Fitting a nanobody to a bacterial plasmid stabilization system protein

The site on this bacterial plasmid stabilization system protein poses a mixed chemical problem. Its strands expose aromatic and aliphatic side chains, while the neighbouring loops carry carboxylates and arginines. A binder has to cover the nonpolar surface without stranding those charges away from water or a partner.

Target sequence: MYKIEVTKAFQEDIGRLDRKVARLVLDKAEWIAEHPEAARFPLRHMPEDLRGLHKYRAGDYRMFFWIAHERQHMVLYRVLHRSEAYRQLGL

Starting nanobody (VHH): QVQLQESGGGLVQAGGSLRLSCAASGSPISDYITTWYRQAPGKQREWVATMYPLNITTYASSVEGRFTLSRDNAKNTVYLQMNSLKPEDTAVYYCNLERGRDNYWGQGTQVTVSS

Predicted starting complex, target first:
């Protein structure tokens, strides 16, 4: 199981979610940490400073993260409603 | 094909400082997760610090507060600034670049801290 690290931005994002949604998001993060092969391909056509970023669906929300396979870690960057994801990250 | 060159190792007295460099060519280093590892003789390789895109950094507890990662995109280089060095920091330091399935290692640079 990969170790999960969180950024300050992710902590702020998840703090704005109601408790049920936050639990869903964290359950999905743990699932990816147990199945890291599911994070096989990063998002395409990202700006340079977001290269390598992965997206995973958690209901109406999108969880964004990087994954470091060599040391078996993942870093949770943001969790945004799907509509905000398009506006804020150009997705 | 990414080419990677480490440098900046050497001999230093305890309490001193060194700056290690991990210079890349063939692709922007900012596209990669950059990780420093170290290995002392007879010991397993130990994680030291990782830089993710957007300058998100994480450190092993043994080096936090003493070591600092930075990146210079114009020189395509990630630096490990090592301050307040201790004899237990003596090791070969390796830089690793990772992006998805792409994975590159340097040859390592020796850091020796004398008491």
């Amino acid at each position: 199981m990969y170790k999960i690290e969180v950024t300050k931005a992710f902590q702020e994002d998840i703090g704005r979610l109601d408790r049920k949604v936050a639990r869903l998001v964290l359950d999905k993060a743990e699932w990816i940490a147990e199945h890291p092969e599911a994070a096989r391909f990063p998002l395409r056509h990202m700006p340079e400073d977001l290269r390598g970023l992965h997206k995973y669906r958690a209901g109406d929300y999108r969880m964004f993260f990087w994954i470091a396979h060599e040391r078996q870690h993942m870093v949770l960057y943001r969790v945004l409603h799907r509509s905000e994801a398009y506006r804020q990250l150009g997705l | 094909q990414v080419q990677l060159q480490e440098s900046g190792g050497g001999l230093v007295q305890a309490g001193g400082s060194l700056r290690l460099s991990c210079a890349a060519s063939g692709s922007p280093i900012s596209d990669y997760i950059t990780t420093w590892y170290r290995q002392a003789p007879g010991k397993q390789r130990e994680w030291v610090a990782t830089m993710y895109p957007l300058n998100i950094t994480t450190y092993a507890s043994s080096v936090e507060g003493r070591f600092t990662l930075s990146r210079d995109n114009a020189k395509n280089t990630v630096y490990l600034q090592m301050n307040s060095l201790k004899p237990e920091d003596t090791a070969v330091y390796y830089c690793n670049l990772e992006r998805g399935r792409d994975n590159y290692w340097g040859q390592g640079t020796q850091v020796t801290v004398s008491s």

All structures and outcomes here are computed predictions, with no affinity measurement behind them. Numbering is sequential along each chain and follows no antibody scheme.

In the starting model, the binder's CDR2 residues Tyr52, Pro53, Leu54 and Ile56 gather around target Trp66, while its Thr50, Tyr52 and Thr58 hydrogen-bond to target Arg71. CDR1 reaches the target loop bearing Glu48 and Arg51, and CDR3 meets the one bearing His69 and Glu70. Each candidate is built on, and compared with, the best design so far, called the reference.

1. Leucine in place of Ile56 in CDR2 ranks about the same as the starting design, which remains the reference. Isoleucine rests against target Trp66, whereas leucine touches target Thr7, and binder Pro53 picks up a contact with target Arg51. Moving the side-chain branch appears to exchange contacts of similar worth.

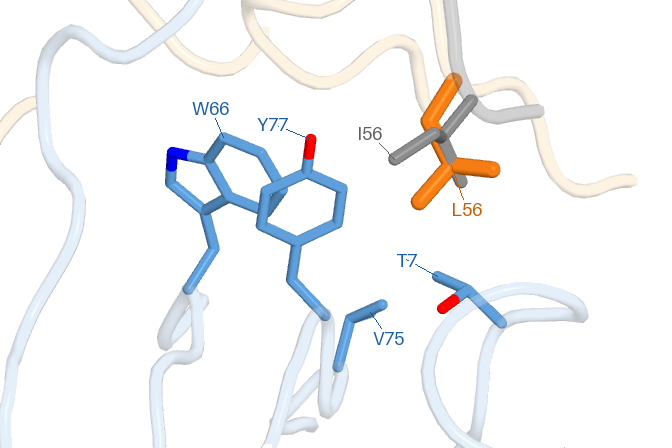
Leucine in place of Ile56, with the old side chain gray, the new one orange, and target Thr7, Trp66, Val75 and Tyr77 blue. These views use one predicted model apiece and draw its polar contacts as dashes; the text follows the consensus of the predictions, so the two can differ.

2. Glutamine in place of Ser30, leucine in place of Pro53 and glutamine in place of Asn96 together rank worse and are dropped. In the reference, these residues, one from each CDR, respectively hydrogen-bond to target Glu48, lean on target Trp66 and graze target Glu70. Every replacement is larger, so crowding is possible, but the candidate cannot be placed reliably enough to tell.

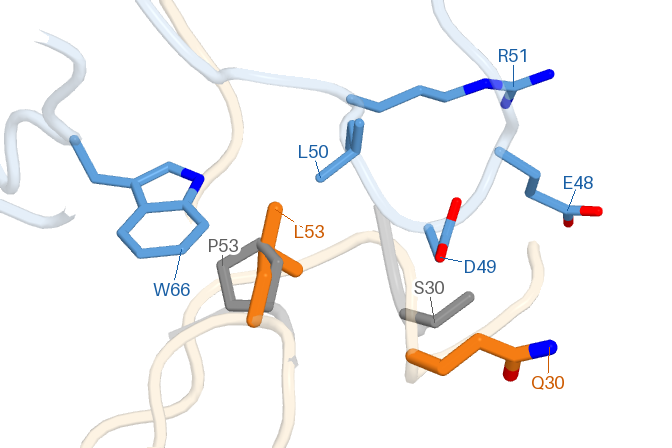
Leucine in place of Pro53 and glutamine in place of Ser30, with target Glu48, Asp49, Leu50, Arg51 and Trp66.

3. Isoleucine in place of Leu54 in CDR2 is predicted to be tolerated, leaving the reference unchanged. Leucine touches target Asp49, Leu50, Trp66 and Tyr77, of which isoleucine keeps only the aromatics. Elsewhere, binder Ile56 leaves target Trp66 and binder Asn73 gains a hydrogen bond to target Glu48. Leucine's full reach seems dispensable.

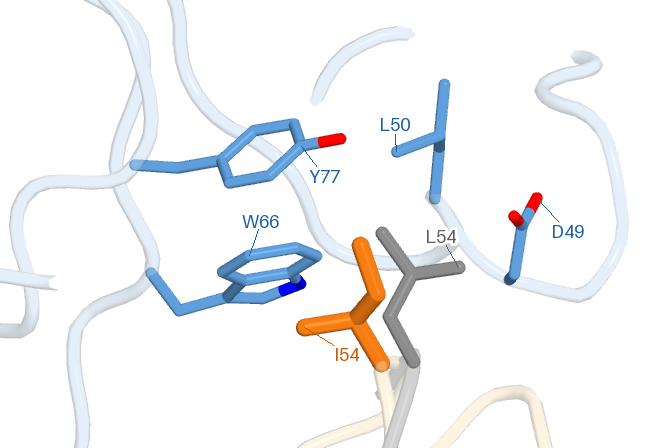
Isoleucine in place of Leu54, with target Asp49, Leu50, Trp66 and Tyr77.

4. With methionine in place of Ile56, the candidate ranks level with the reference and is not adopted. The flexible side chain keeps target Trp66 and also reaches Thr7, while binder Asn73 again hydrogen-bonds to target Glu48. The added contacts bring no evident benefit.

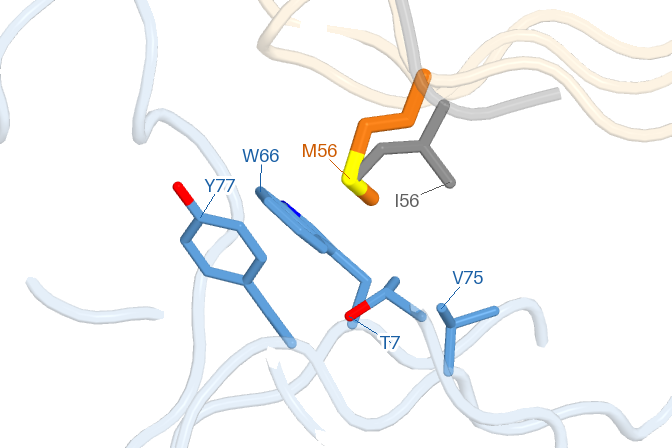
Methionine in place of Ile56, with target Thr7, Trp66, Val75 and Tyr77.

5. Alanine in place of Pro28, valine in place of Thr50 and valine in place of Tyr52 are predicted to diminish binding sharply, and none is kept. Pro28 in CDR1 has no lasting contact, but both CDR2 residues hydrogen-bond to target Arg71, and Tyr52 also covers target Trp66 and Val75. No dependable complex emerges. Valine offers neither hydroxyl nor ring, a plausible cost, although the mutations cannot be judged separately.

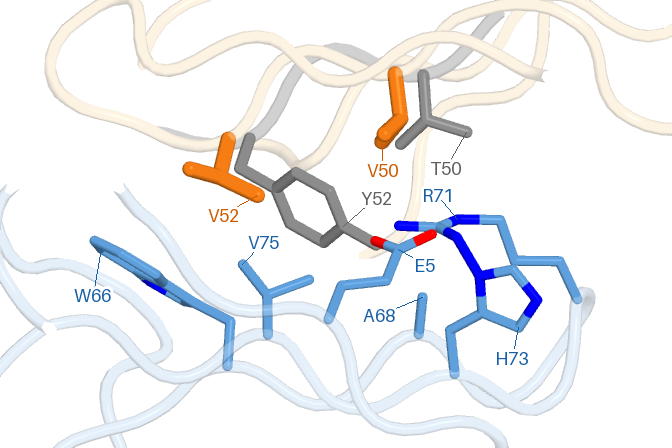
Valines in place of Tyr52 and Thr50, with target Glu5, Trp66, Ala68, Arg71, His73 and Val75.

6. Leucine in place of Pro53, aspartate in place of Thr58 and leucine in place of Glu98 rank far worse, so the reference stands. There, Pro53 touches target Trp66, Thr58 bonds to target Arg71, and Glu98 in CDR3 hydrogen-bonds to the backbone of target His69 and Glu70. A leucine side chain cannot accept hydrogen bonds, which may contribute, but the candidate's binding mode is unresolved.

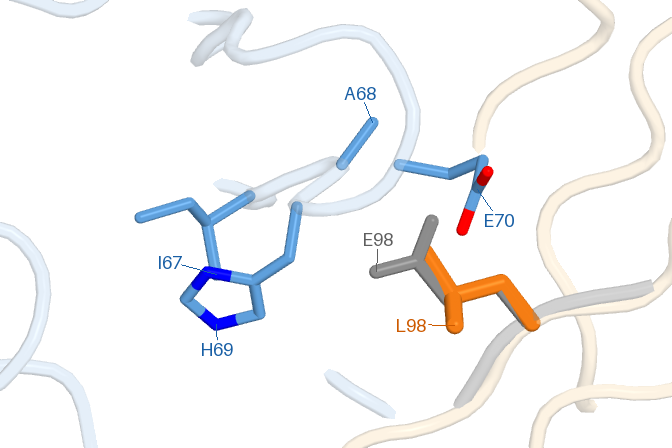
Leucine in place of Glu98, laid onto the reference pose, with target Ile67, Ala68, His69 and Glu70.

7. Proline in place of Asp31, isoleucine in place of Tyr52 and aspartate in place of Glu98 are predicted to be severely damaging and are discarded. The mutations remove the CDR1 carboxylate that pairs with target Arg51, remove the phenol spanning target Trp66 and Arg71, and shorten the acid that reaches the target backbone at His69 and Glu70. Any of these could matter, and no trustworthy model distinguishes them.

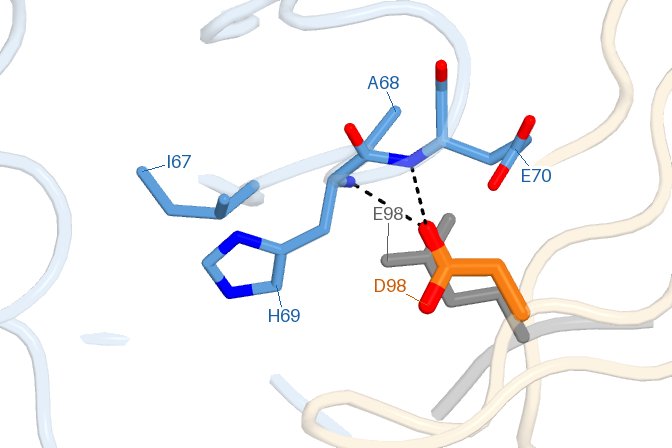
Aspartate in place of Glu98, with target Ile67, Ala68, His69 and Glu70.

8. Lysine in place of Pro28 ranks better, and this candidate becomes the reference. Proline makes no consistent contact from this CDR1 position, and lysine only brushes target Glu48. Attraction to that acidic loop or a freer CDR1 backbone might help, but so slight a contact does not establish the cause.

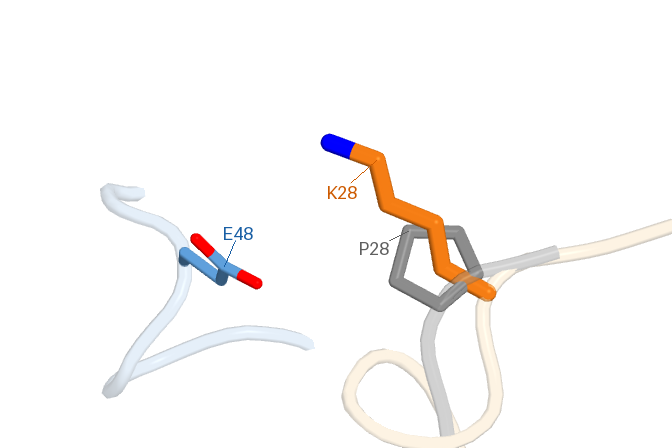
Lysine in place of Pro28, with target Glu48.

9. A candidate with arginine in place of Thr35, serine in place of Thr58 and serine in place of Asn96 ranks far worse and is set aside. In the reference, Thr35 in CDR1 just reaches target Arg71, Thr58 hydrogen-bonds to it, and Asn96 skims target Glu70. A bulky cation near Arg71 could clash with or repel it, though the new geometry is uncertain and the serines may share the blame.

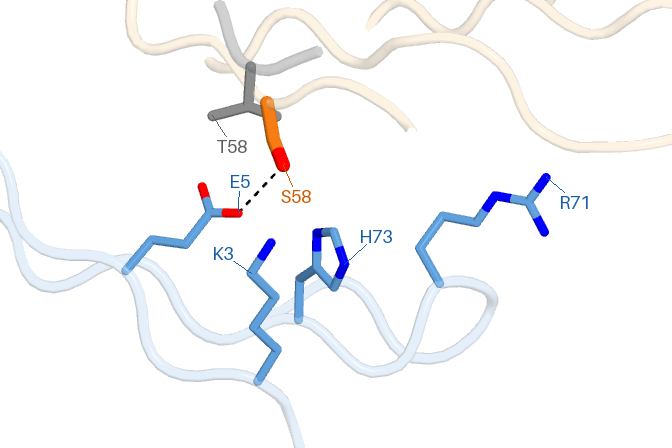
Serine in place of Thr58, with target Lys3, Glu5, Arg71 and His73.

10. Alanine in place of Leu54 is predicted to boost binding and is carried forward alongside Lys28. In the current reference, Leu54 makes a backbone-to-backbone hydrogen bond with target Asp49, besides lying against target Asp49, Leu50, Trp66 and Tyr77. Alanine retains only the hydrogen bond. Lost packing does not itself explain a gain; perhaps a methyl group lets CDR2 settle more comfortably than either leucine or isoleucine allows.

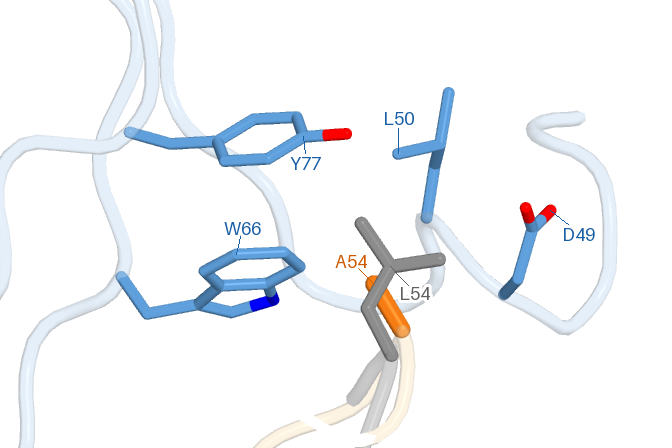
Alanine in place of Leu54, with target Asp49, Leu50, Trp66 and Tyr77.

11. Methionine in place of Ser30, glutamine in place of Tyr52 and lysine in place of Thr58 greatly diminish predicted binding and are not retained. In the reference, Ser30 bonds to target Glu48, Tyr52 engages target Trp66, Val75 and Arg71, and Thr58 now only grazes target Glu5 and Arg71. The candidate finds no convincing orientation. Losing the aromatic ring is one suspect, and placing a lysine near Arg71 is another.

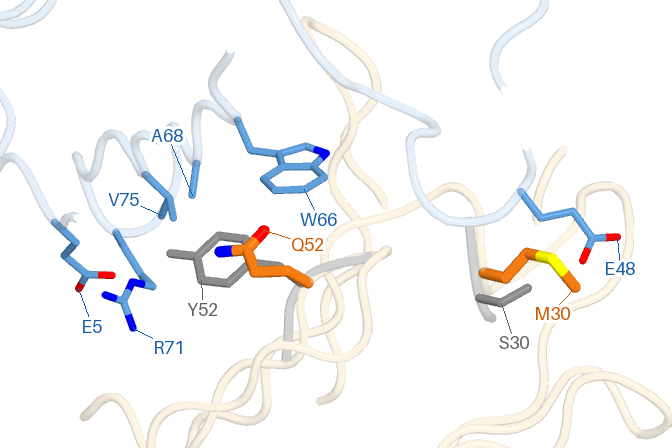
Glutamine in place of Tyr52 and methionine in place of Ser30, with target Glu5, Glu48, Trp66, Ala68, Arg71 and Val75.

12. Serine in place of Tyr52 ranks far worse, and the tyrosine stays. This mutation alone is enough to leave the complex poorly defined. Serine keeps a hydroxyl, but is presumably too short to cover target Trp66 and Val75 or to reach Arg71 as tyrosine does.

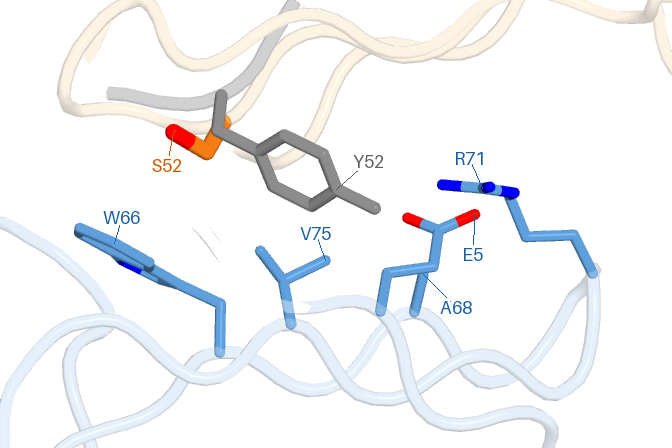
Serine in place of Tyr52, with target Glu5, Trp66, Ala68, Arg71 and Val75.

13. Leucine in place of Ile56, now on the reference carrying Lys28 and Ala54, ranks worse and is dropped. Here isoleucine contacts target Thr7 and Tyr77. Leucine keeps Thr7 but trades Tyr77 for target Val75, while binder Ala54 comes against target Trp66. The same mutation is neutral in the first candidate, where Leu54 also covers Tyr77, so the shape at position 56 may matter more once that neighbour is small.

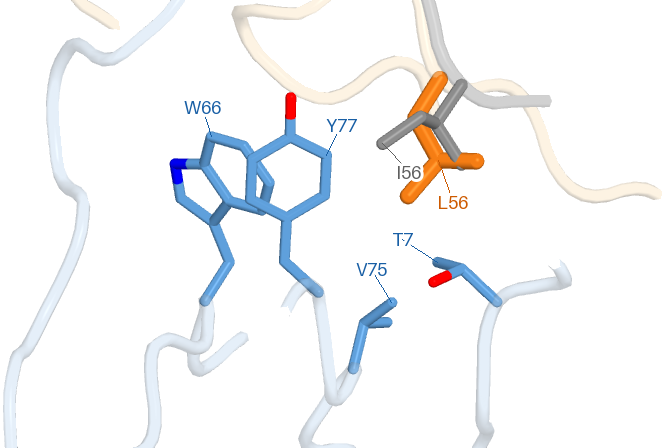
Leucine in place of Ile56, with target Thr7, Trp66, Val75 and Tyr77.

14. Histidine in place of Ser30 is predicted to be tolerated, without displacing the reference. Both residues touch target Glu48 and hydrogen-bond to it. Imidazole, like a hydroxyl, can donate to a carboxylate, and its extra bulk seems to matter little at this CDR1 position.

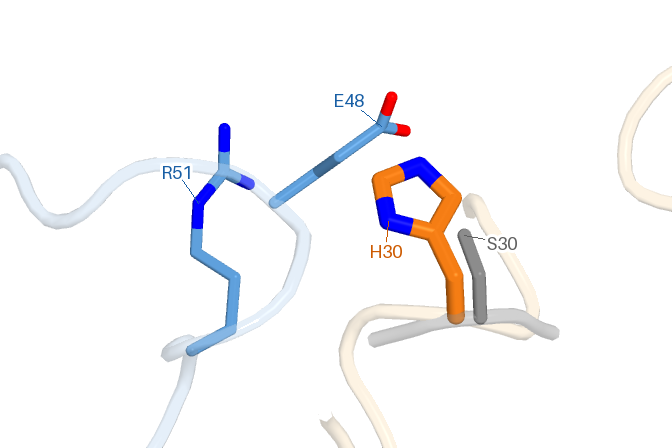
Histidine in place of Ser30, with target Glu48 and Arg51.

15. Isoleucine in place of Thr35 is predicted to be strongly damaging and is rejected. Threonine makes only glancing contact with target Arg71, and the candidate yields no reliable arrangement, so the contacts do not explain the size of the loss. Since the candidate with arginine here also fares badly, the position may need a small residue, perhaps to support the surrounding binder surface.

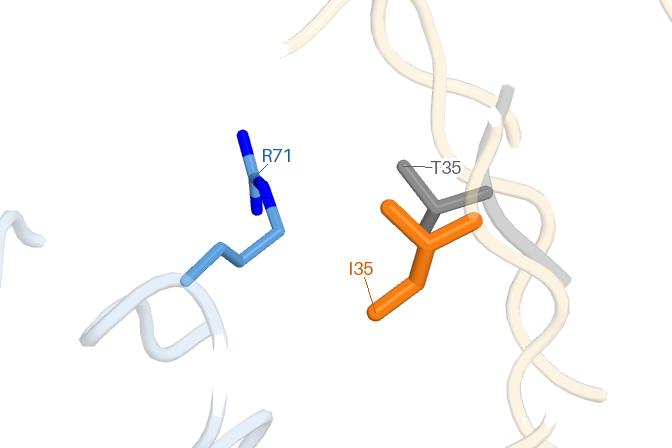
Isoleucine in place of Thr35, with target Arg71.

16. Arginine in place of Ser30 leaves the ranking essentially unchanged, and serine is kept. A salt bridge to target Glu48 replaces the hydrogen bond, with packing preserved. The charge pair may only repay the cost of desolvating and ordering a long side chain, which would fit serine, histidine and arginine all ranking alike.

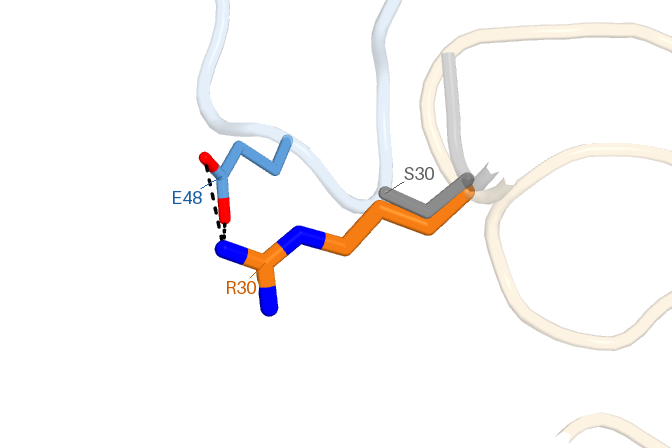
Arginine in place of Ser30, with target Glu48.

17. Histidine in place of Asp31, glutamine in place of Pro53 and tyrosine in place of Arg101 together rank far better, and all enter the reference. In CDR1, His31 gives up aspartate's salt bridge to target Arg51, but still lies against that residue and hydrogen-bonds to target Glu48. In CDR2, where proline simply touches target Trp66, Gln53 contacts both Trp66 and Arg51, hydrogen-bonding to the tryptophan and to the arginine's backbone. In CDR3, Tyr101 meets target His69, whereas arginine has no stable partner. Elsewhere in the binder, Thr50 swaps its hydrogen bond to target Arg71 for packing and Thr58 settles against target Glu5, while Ser30 and Glu98 lose packing with target Glu48 and His69, respectively. The new hydrogen bonds and aromatic contact plausibly outweigh the losses, but no single mutation can take the credit.

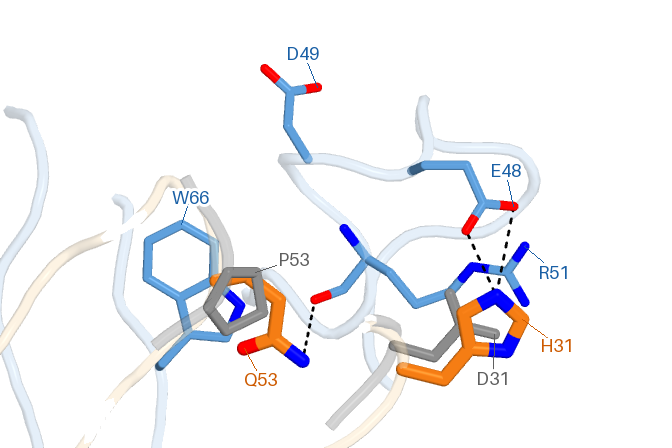
Glutamine in place of Pro53 and histidine in place of Asp31, with target Glu48, Asp49, Arg51 and Trp66.

18. Leucine in place of Tyr52 ranks far worse and is not carried forward. Leucine preserves contact with target Trp66 and Val75 but loses the hydrogen bonds that tyrosine now makes to target Glu5 and Arg71. New framework contacts, from binder Tyr37 to target Arg71 and from binder Trp47 to target His73, do not compensate. Taken with the serine result, this suggests that the position needs both a ring and a hydroxyl held at its far end.

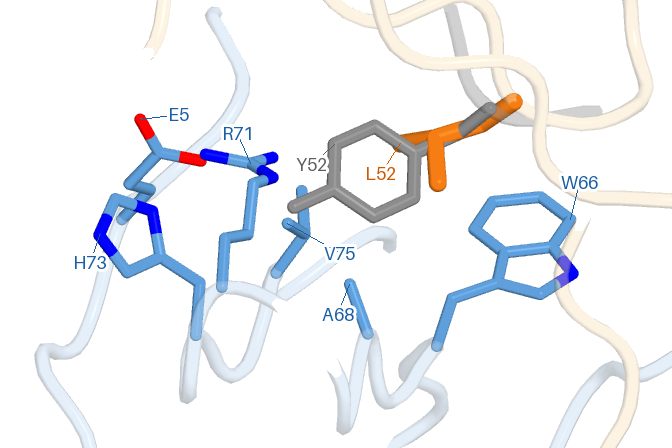
Leucine in place of Tyr52, with target Glu5, Trp66, Ala68, Arg71, His73 and Val75.

The best design overall is candidate 17, which ranks far better than the start and has a confidently predicted interface. It differs from the starting nanobody by Lys28, His31, Gln53, Ala54 and Tyr101.

Final sequence: QVQLQESGGGLVQAGGSLRLSCAASGSKISHYITTWYRQAPGKQREWVATMYQANITTYASSVEGRFTLSRDNAKNTVYLQMNSLKPEDTAVYYCNLERGYDNYWGQGTQVTVSS

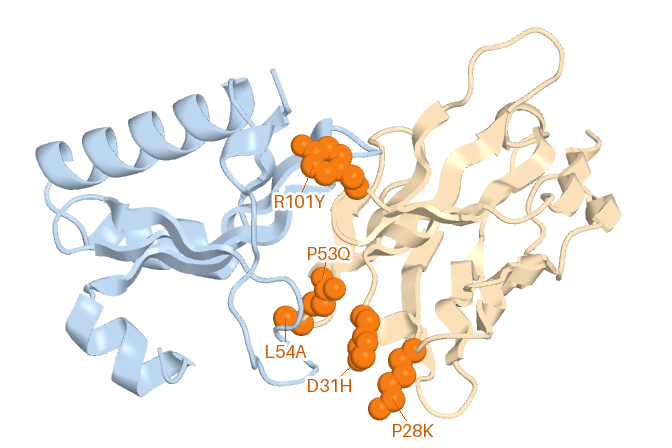
The whole final complex, with the target pale blue, the binder pale orange and the side chains that differ from the start as orange spheres.

Against this target, the predictions favor a CDR2 that combines nonpolar cover with hydrogen bonding. Binder Tyr52 is the clearest case, lying over target Trp66 and Val75 while bonding to Glu5 and Arg71. Beside it, the favored arrangement has an amide at 53 linking target Trp66 to the Arg51 backbone, a small residue at 54 whose backbone pairs with target Asp49, and isoleucine at 56 against target Thr7, Trp66 and Tyr77.

On the flanks, binder Glu98 holds the target backbone from His69 to Arg71, although it is never mutated alone. Binder His31 and Tyr101 bring polar rings to the two target loops and are supported only as a set with Gln53. Lysine is preferred to proline at binder position 28, and position 30 accepts hydrogen-bond donors of quite different sizes facing target Glu48.

The predictions argue against replacing Tyr52 with a small or purely aliphatic residue, enlarging Thr35, or using leucine at 56 once 54 is alanine. They also give no reason to add hydrophobic bulk for its own sake: around target Trp66, polar groups that reach their partners appear to count for more.